# Tuning a nanobody against a plasmid stabilization protein

The target is a plasmid stabilization system protein from the Chryseobacterium group. The site is a mostly helical surface beside a strand, with acidic, basic and hydrophobic side chains facing the nanobody's three binding loops (CDR1 to CDR3).

Target sequence: MAYKIVLSPKAEIEISDAFYYYSRFSKSAAKSFKKQLSDSYRKIRQNPFFEKKYYNVRILPFSKYPYIILFRVDETAKKVFVLSVFCTHQNPEKYP

Starting nanobody: QVQLVETGGGLVQAGGSLRLSCATSGFFVRASDAGWYRQAPGKERELVASISAFGDIKYADSVKGRFTISRDNAKNTISLEMNSLKPDDTAVYYCNIESIAMMDEDNWGQGTQVTVSS

In silico complex, binder last:
Amino acid sequence: MAYKIVLSPKAEIEISDAFYYYSRFSKSAAKSFKKQLSDSYRKIRQNPFFEKKYYNVRILPFSKYPYIILFRVDETAKKVFVLSVFCTHQNPEKYP
Amino acid sequence: QVQLVETGGGLVQAGGSLRLSCATSGFFVRASDAGWYRQAPGKERELVASISAFGDIKYADSVKGRFTISRDNAKNTISLEMNSLKPDDTAVYYCNIESIAMMDEDNWGQGTQVTVSS
């Protein structure tokens, strides 16, 4: 069965801010960002066991945008807790 | 859980005005698709007005020119300003909001009654 996505308040803010940024730049960019997010959620729901970055935190980068999804998996509850969605575009040293 | 609370309904005479408001917690309206729907007794729920996350606005033909949907990012609310109300506008009005961050969940409020007397 597919996993359920649960967003932290931090991740909700980060996603909303990113979407708003792109929407002010161009409608096409905002639509593409939303598509990337949707595709990433689908991948995580189907199989969330992506590479761990440290401890129980896993990562999935967007393919077209400089954003990384940080999340942890609760196998028993069949849930994925999205901790952060942050921008990596500016400086590689900001990577967690 | 996300919660939606509609306010602003009531009884008004034909030709009058009301302003409905939908407040939400748990996500941001600036990155959401939102809409107002209404349902009269014995009828199916119908779209009245919508505003997409991209700012695209759509109205049902029956309310064009009379109703205005808006989004207030600072207050995190979606509003429906209803002018020139007619008895046919009598219904329970529902807010629906779908955040782009939580695309798999439709969120509906409890509804607010609007009654327009002739």
């Amino acid at each position: 069965m597919a996993y359920k996505i649960v967003l932290s308040p931090k991740a909700e803010i980060e996603i909303s801010d990113a979407f708003y940024y792109y929407s002010r730049f161009s409608k096409s960019a905002a639509k593409s960002f939303k598509k990337q997010l949707s595709d990433s959620y689908r991948k995580i729901r189907q199989n969330p066991f992506f590479e761990k970055k440290y401890y129980n935190v896993r990562i999935l980068p967007f393919s077209k945008y400089p954003y990384i999804i940080l999340f942890r998996v609760d196998e028993t509850a069949k849930k994925v807790f999205v901790l952060s969605v942050f921008c990596t575009h500016q400086n590689p040293e900001k990577y967690p | 859980q996300v919660q939606l609370v509609e306010t602003g309904g009531g009884l008004v005479q034909a030709g009058g005005s009301l302003r409905l408001s939908c407040a939400t917690s748990g996500f941001f309206v600036r990155a959401s698709d939102a809409g107002w729907y209404r349902q009269a007794p014995g009828k199916e729920r119908e779209l009245v007005a919508s505003i997409s996350a991209f700012g695209d606005i759509k109205y049902a033909d029956s309310v064009k020119g009379r109703f205005t949907i808006s989004r207030d990012n600072a207050k995190n609310t979606i509003s429906l300003e209803m002018n020139s109300l007619k008895p046919d506008d009598t219904a329970v009005y529902y807010c629906n909001i779908e955040s782009i961050a939580m695309m798999d969940e439709d969120n509906w409020g409890q509804g607010t009654q609007v009654t327009v007397s002739s």

All structures and binding effects here are computed, not measured. Numbering runs sequentially along each chain and follows no antibody scheme. Each step mutates the binder and is compared with the baseline, the best design so far.

## CDR1 and CDR2 along the helices

Is F27Y, at a CDR1 ring resting against target E12, a gain-of-affinity mutation? No, predicted affinity is about the same, and the baseline stays. The tyrosine only grazes E12, so its hydroxyl seems to add little.

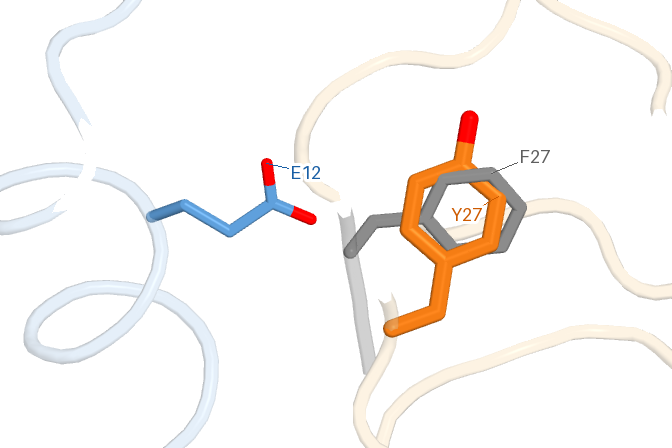
F27Y is shown beside target E12, with the old side chain gray, the new one orange and target residues blue. Only one of the repeated predictions is pictured each time, with dashes for its possible hydrogen bonds; the text goes by what most predictions agree on, which may be fewer bonds.

Does F54E make a better or a worse binder, given that this CDR2 ring lies against target F19, K27, A30, K31 and K34? A better one, by prediction, and it becomes the baseline. Glutamate keeps contact with K27 and K31 and forms a salt bridge with K34, so a negative charge probably suits this cluster of lysines. Elsewhere, binder R30 gains a hydrogen bond to target S16, and binder I100 reaches target I15.

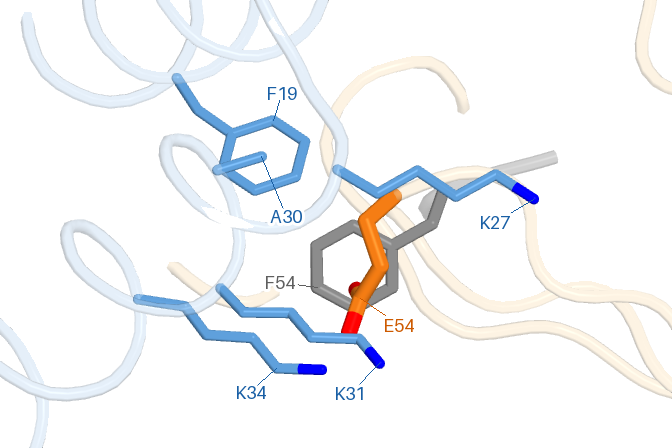
F54E is shown among target F19, K27, A30, K31 and K34.

Would A53M, at a CDR2 alanine touching target F19, tighten or loosen the grip? Loosen it greatly, the prediction says, so alanine stays. The variant cannot be placed on the target with confidence. Methionine may be too large for these surroundings.

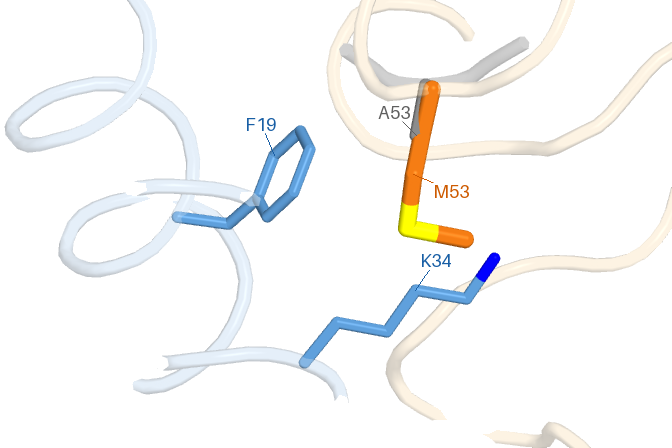
A53M is shown with target F19 and K34.

Does affinity rise with E54D, which shortens the side chain touching target K27 and K31 and pairing with K34? No, predicted affinity falls, and glutamate is kept. No reliable bound structure emerges, but since the charge is unchanged, reach may be what matters.

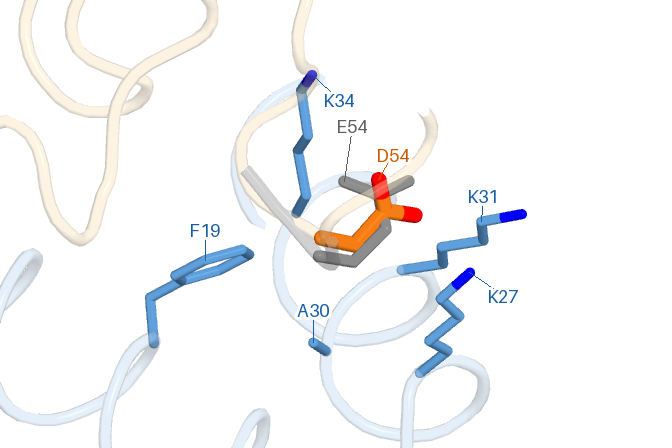
E54D is shown near target F19, K27, K31 and K34.

## Contacts across all three loops

CDR3's A101 sits against target I15 and makes a backbone hydrogen bond to target Y41, so is the binder better or worse with A101H? It is predicted to be far worse, and the mutation is dropped. Its placement is uncertain, though a ring plausibly overfills the space around alanine's methyl group.

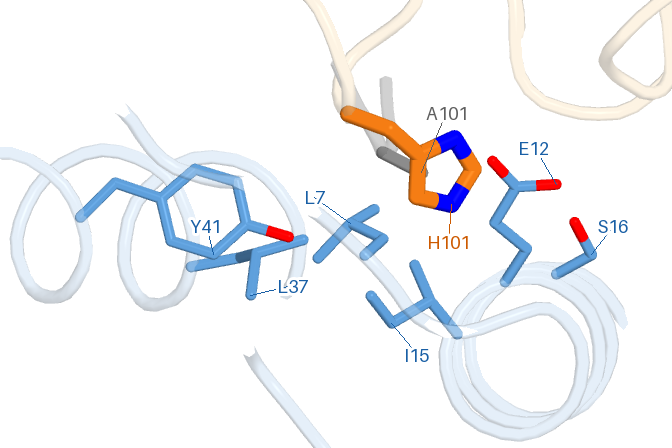
A101H is shown among target L7, E12, I15, L37 and Y41.

Would D56R, replacing a CDR2 aspartate that forms salt bridges with target K27 and K31, tighten or loosen the hold? Loosen it, as modelled, so aspartate remains. Arginine puts a positive charge close to K31, probably trading attraction for repulsion.

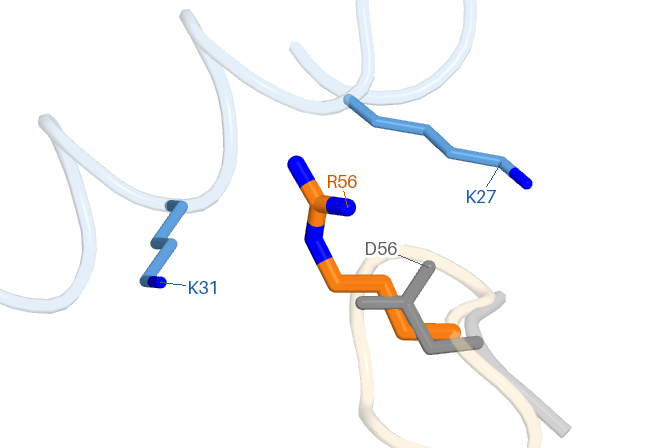
D56R is shown with target K27 and K31.

Is R30P a gain-of-affinity mutation, where CDR1's arginine hydrogen-bonds to target S16, pairs with D17 and leans on Y20? No, predicted affinity drops sharply, and arginine stays. There is no trustworthy complex to inspect, but proline cannot make those polar contacts and may also distort the loop.

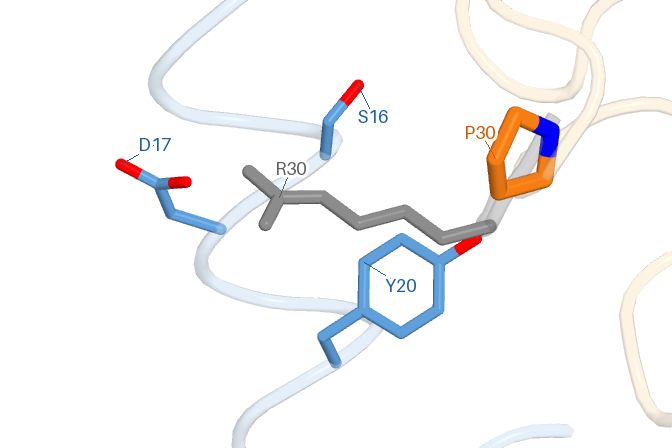
R30P is shown beside target S16, D17 and Y20.

Binder F27 grazes target E12, binder A31 touches target S16 and F19, and binder E54 engages the lysine cluster. Do F27L, A31R and E54A together make a better or a worse binder? A far worse one, by prediction, and none is kept. The binding arrangement is unresolved. Crowding at 31 or the lost charge at 54 could contribute, but the effects cannot be separated.

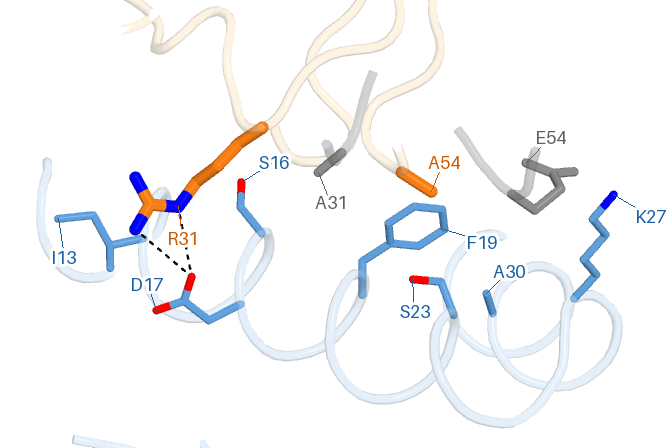
A31R and E54A are shown with target residues including S16, D17, F19 and K27.

Would I100F, in CDR3 against target I15, F19 and K34, tighten or loosen the grip? The computed grip is much looser, so isoleucine stays. No dependable structure results; perhaps the rigid ring is too bulky here.

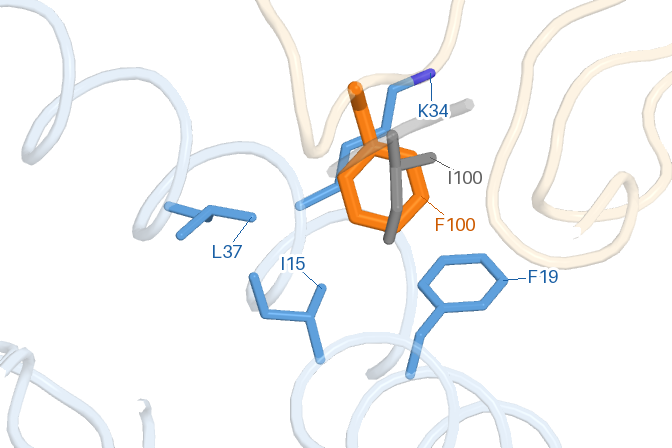
I100F is shown among target I15, F19, K34 and L37.

In CDR1, F28 touches target I13 and S16, R30 engages target S16, D17 and Y20, and D33 pairs with target K34. Do F28Y, R30F and D33E together raise affinity? No, they lower it in the prediction and are discarded. Binder Y28 only brushes target E12 and S16, binder F30 lies against target F19 and Y20, and binder E33 keeps the K34 salt bridge. Losing arginine's polar contacts is a plausible cost, though this step does not isolate it.

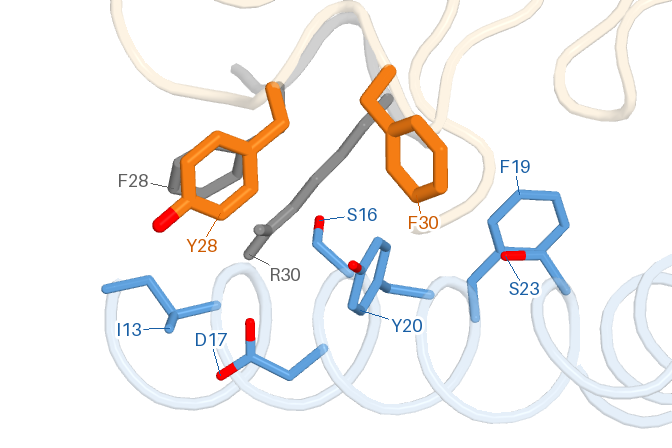
R30F and F28Y are shown near target I13, S16, D17, F19 and Y20.

Is the binder better or worse with F28L, A101V and M102L, whose original residues meet target I13 and S16, I15 and Y41, and L7, respectively? Far worse, as computed, so the baseline holds. The variant has no convincing placement. All three positions stay hydrophobic, which suggests a problem of shape without showing where.

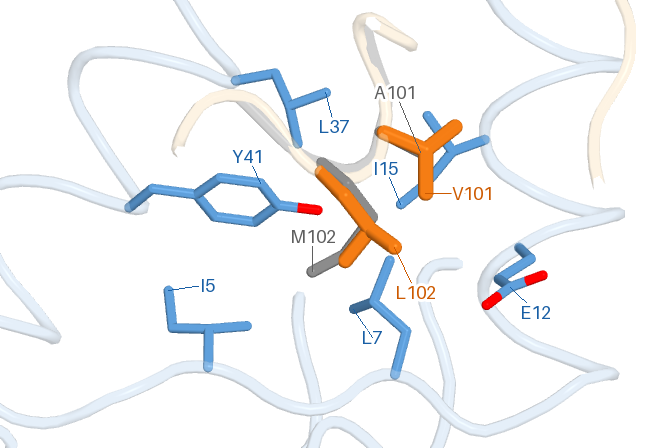
A101V and M102L are shown with target I5, L7, I15 and Y41.

Would F28W alone, enlarging the ring against target I13 and S16, tighten or loosen the hold? Likely neither: the prediction is comparable, and phenylalanine stays. Tryptophan only skims target E12 and S16, while binder R30 loses its hydrogen bond to S16. These contacts may therefore count for little.

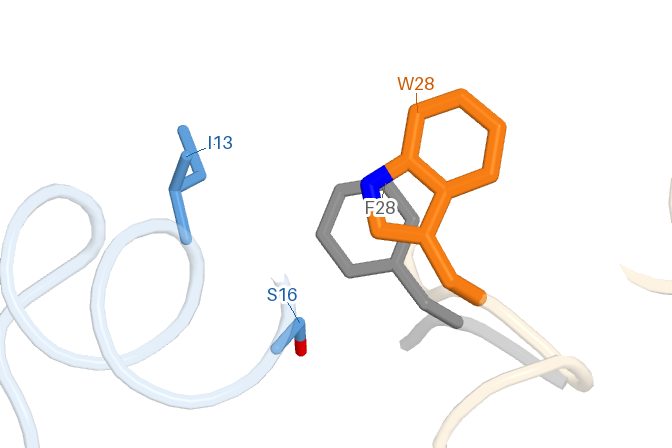
F28W is shown beside target I13 and S16.

## CDR3 near target L7 and E12

Is M102R, at a methionine resting on target L7, a gain-of-affinity mutation? Yes, predicted affinity improves, and this is the new baseline. Arginine lies along target E12 and forms a salt bridge with it, probably exploiting a charge that methionine cannot complement.

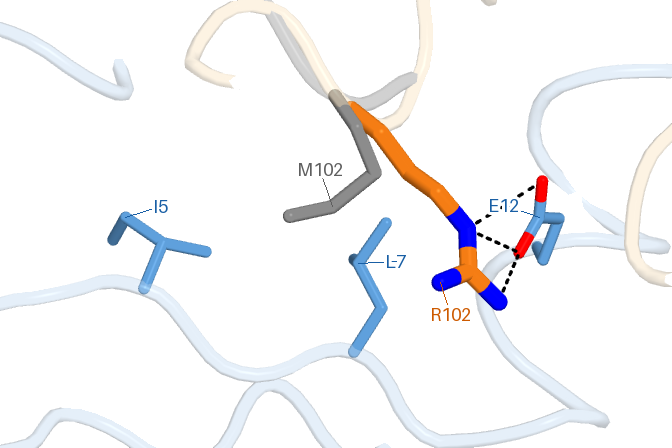
M102R is shown with target I5, L7 and E12.

Does S99R, at a serine that hardly reaches target E12, make a better or a worse binder? A better one, as modelled, and it is carried forward. Binder R99 forms a salt bridge with E12, while binder R102 now touches target L7 and hydrogen-bonds to its backbone. These gains apparently outweigh losses in CDR1, where F28 leaves target I13 and S16, and R30 loses its hydrogen bond to target S16.

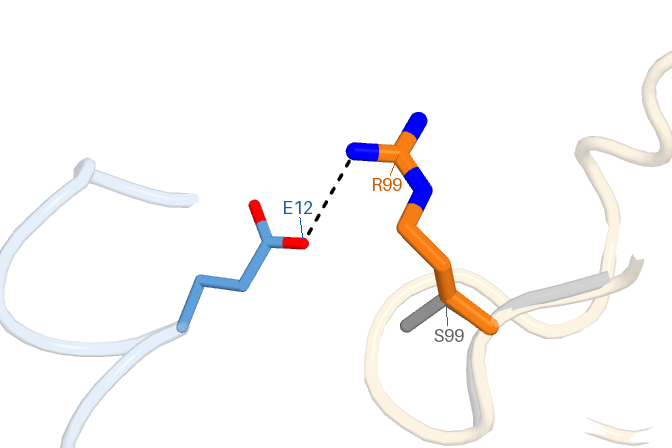
S99R is shown beside target E12.

## CDR2 and CDR3 around target I15 and F19

On this baseline, would A53M tighten or loosen the grip where alanine still touches target F19? Loosen it, by prediction, so it is not adopted. Methionine contacts target F19 and K34. Binder A31 gains contact with target F19 and binder I100 with target F33 and L37, but binder E54 leaves target K27. The added bulk may shift its neighbours into a poorer fit despite the new contacts.

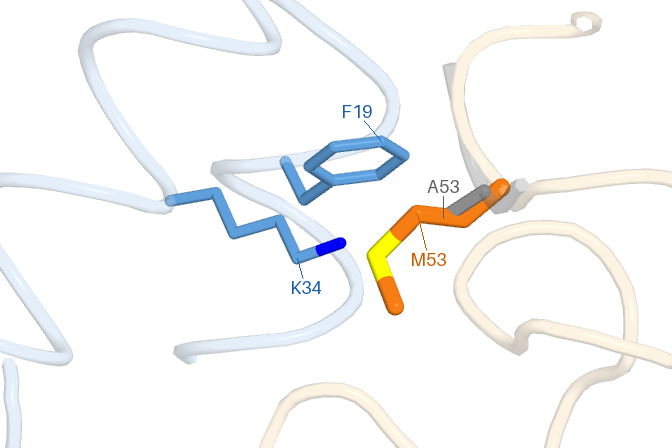
A53M is shown next to target F19 and K34.

Binder R30 engages target D17 and Y20, binder A101 meets target E12, I15 and Y41, and binder M103 touches target K34, L37 and S38. Do R30I, A101D and M103N together increase affinity? No, predicted affinity falls steeply, and all are dropped. Without a reliable complex the cause is open, though the set removes D17's partner and could bring a negative charge near E12.

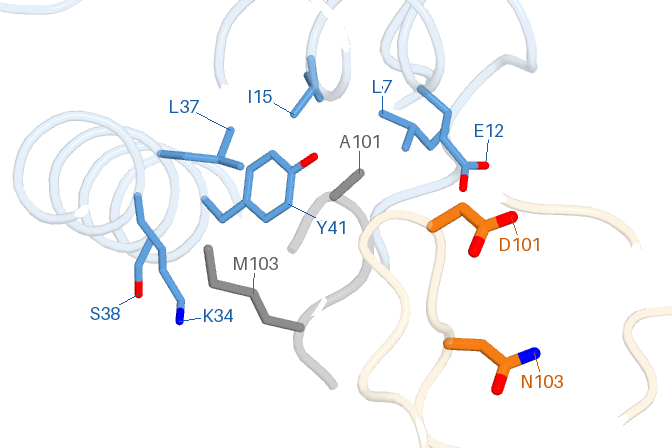
A101D and M103N are laid onto the earlier design's pose, near target E12, I15, K34, L37, S38 and Y41.

Is the binder better or worse with A101V alone, at the alanine against target E12 and I15? It is predicted to be far worse, and alanine stays. Valine keeps those contacts and the backbone hydrogen bond to target Y41, and also reaches target L7. However, binder R102 loses both its packing and its hydrogen bond with L7, suggesting that even a small branched side chain displaces it.

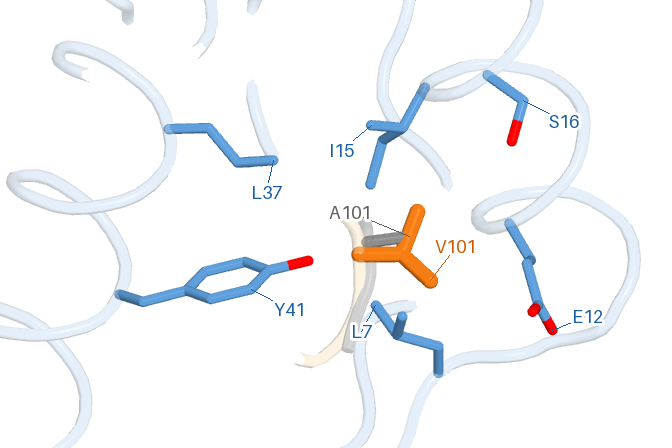
A101V is shown among target L7, E12, I15 and Y41.

Binder A53 touches target F19, binder E98 has no lasting target contact, and binder I100 meets target I15, F19 and K34. Would A53M, E98K and I100V together tighten or loosen the grip? Tighten it, the prediction says, and all three join the baseline. Binder M53 and V100 both contact target F19 and K34, while binder K98 has no steady partner on the target. Binder E54 gains contact with F19, and binder D33 loses its salt bridge to K34. The smaller valine may make room for methionine, but neither I100V nor E98K is tested alone, so the credit belongs to the set.

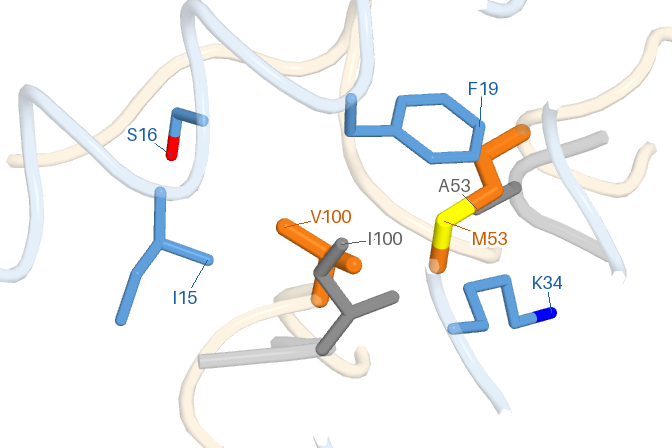
I100V and A53M are shown with target I15, S16, F19 and K34.

## CDR2 beside target K27 and K31

Is D56Q a gain-of-affinity mutation, where aspartate lies against target K27 and forms salt bridges with K27 and K31? No, predicted affinity declines, and aspartate is retained. Glutamine makes no stable target contact. Binder E54 also leaves target K31 and binder A101 leaves target E12, although binder F28 regains target I13 and S16. Since both neutral and positive replacements fare worse, the negative charge itself probably matters.

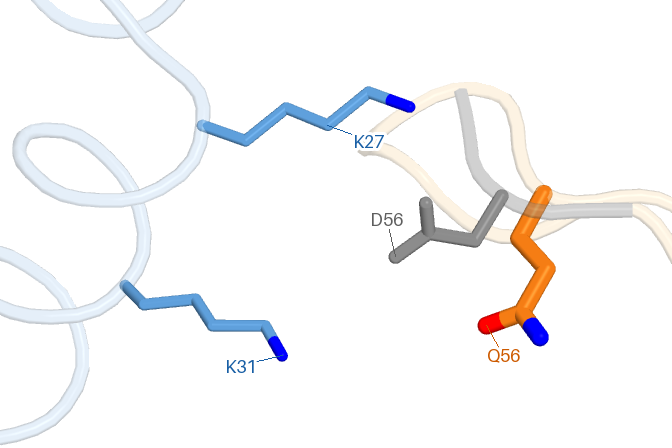
D56Q is shown beside target K27 and K31.

## The whole interface

The best design overall carries A53M, F54E, E98K, S99R, I100V and M102R. It is predicted to bind far better than the starting nanobody, and its interface is modelled with confidence.

Final nanobody: QVQLVETGGGLVQAGGSLRLSCATSGFFVRASDAGWYRQAPGKERELVASISMEGDIKYADSVKGRFTISRDNAKNTISLEMNSLKPDDTAVYYCNIKRVARMDEDNWGQGTQVTVSS

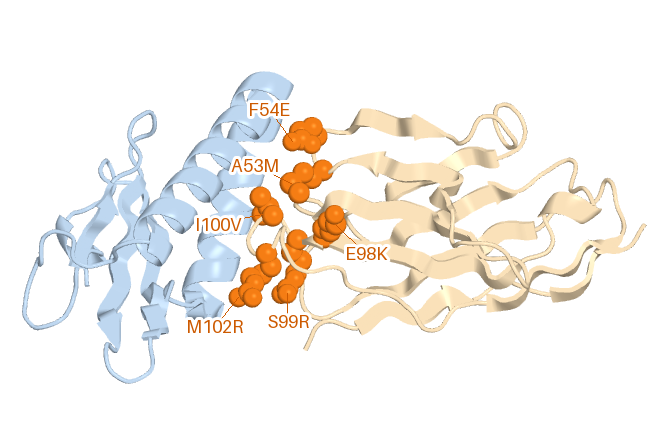
The final complex is shown with the target pale blue, the binder pale orange and the side chains that differ from the start as orange spheres.

The predictions favor a binder that matches each charged patch of this target locally. Facing target K27, K31 and K34, they favor acidic CDR2 residues: glutamate at 54, where the shorter aspartate does less well, and aspartate at 56. Facing the target's acids, they favor arginine at 30 for D17 and at 99 for E12. Arginine is also preferred to methionine at 102, although in the final complex it rests on target L7 without its earlier salt bridge. Binder D104 pairs with target R45, but no step tests its importance.

Between the charged patches, the predictions favor closely fitted nonpolar side chains. Binder M53 and V100 share target F19 and K34, an arrangement favored as a set with K98, whereas methionine introduced alone beside I100 is disfavored. Position 101 does best as alanine, tucked against target I15 with a backbone hydrogen bond to target Y41. The single aromatic swaps at binder positions 27 and 28 make little predicted difference.

The changes to avoid, by these predictions, are a larger side chain at 101, phenylalanine at 100, proline at 30 and loss of the negative charge at 56.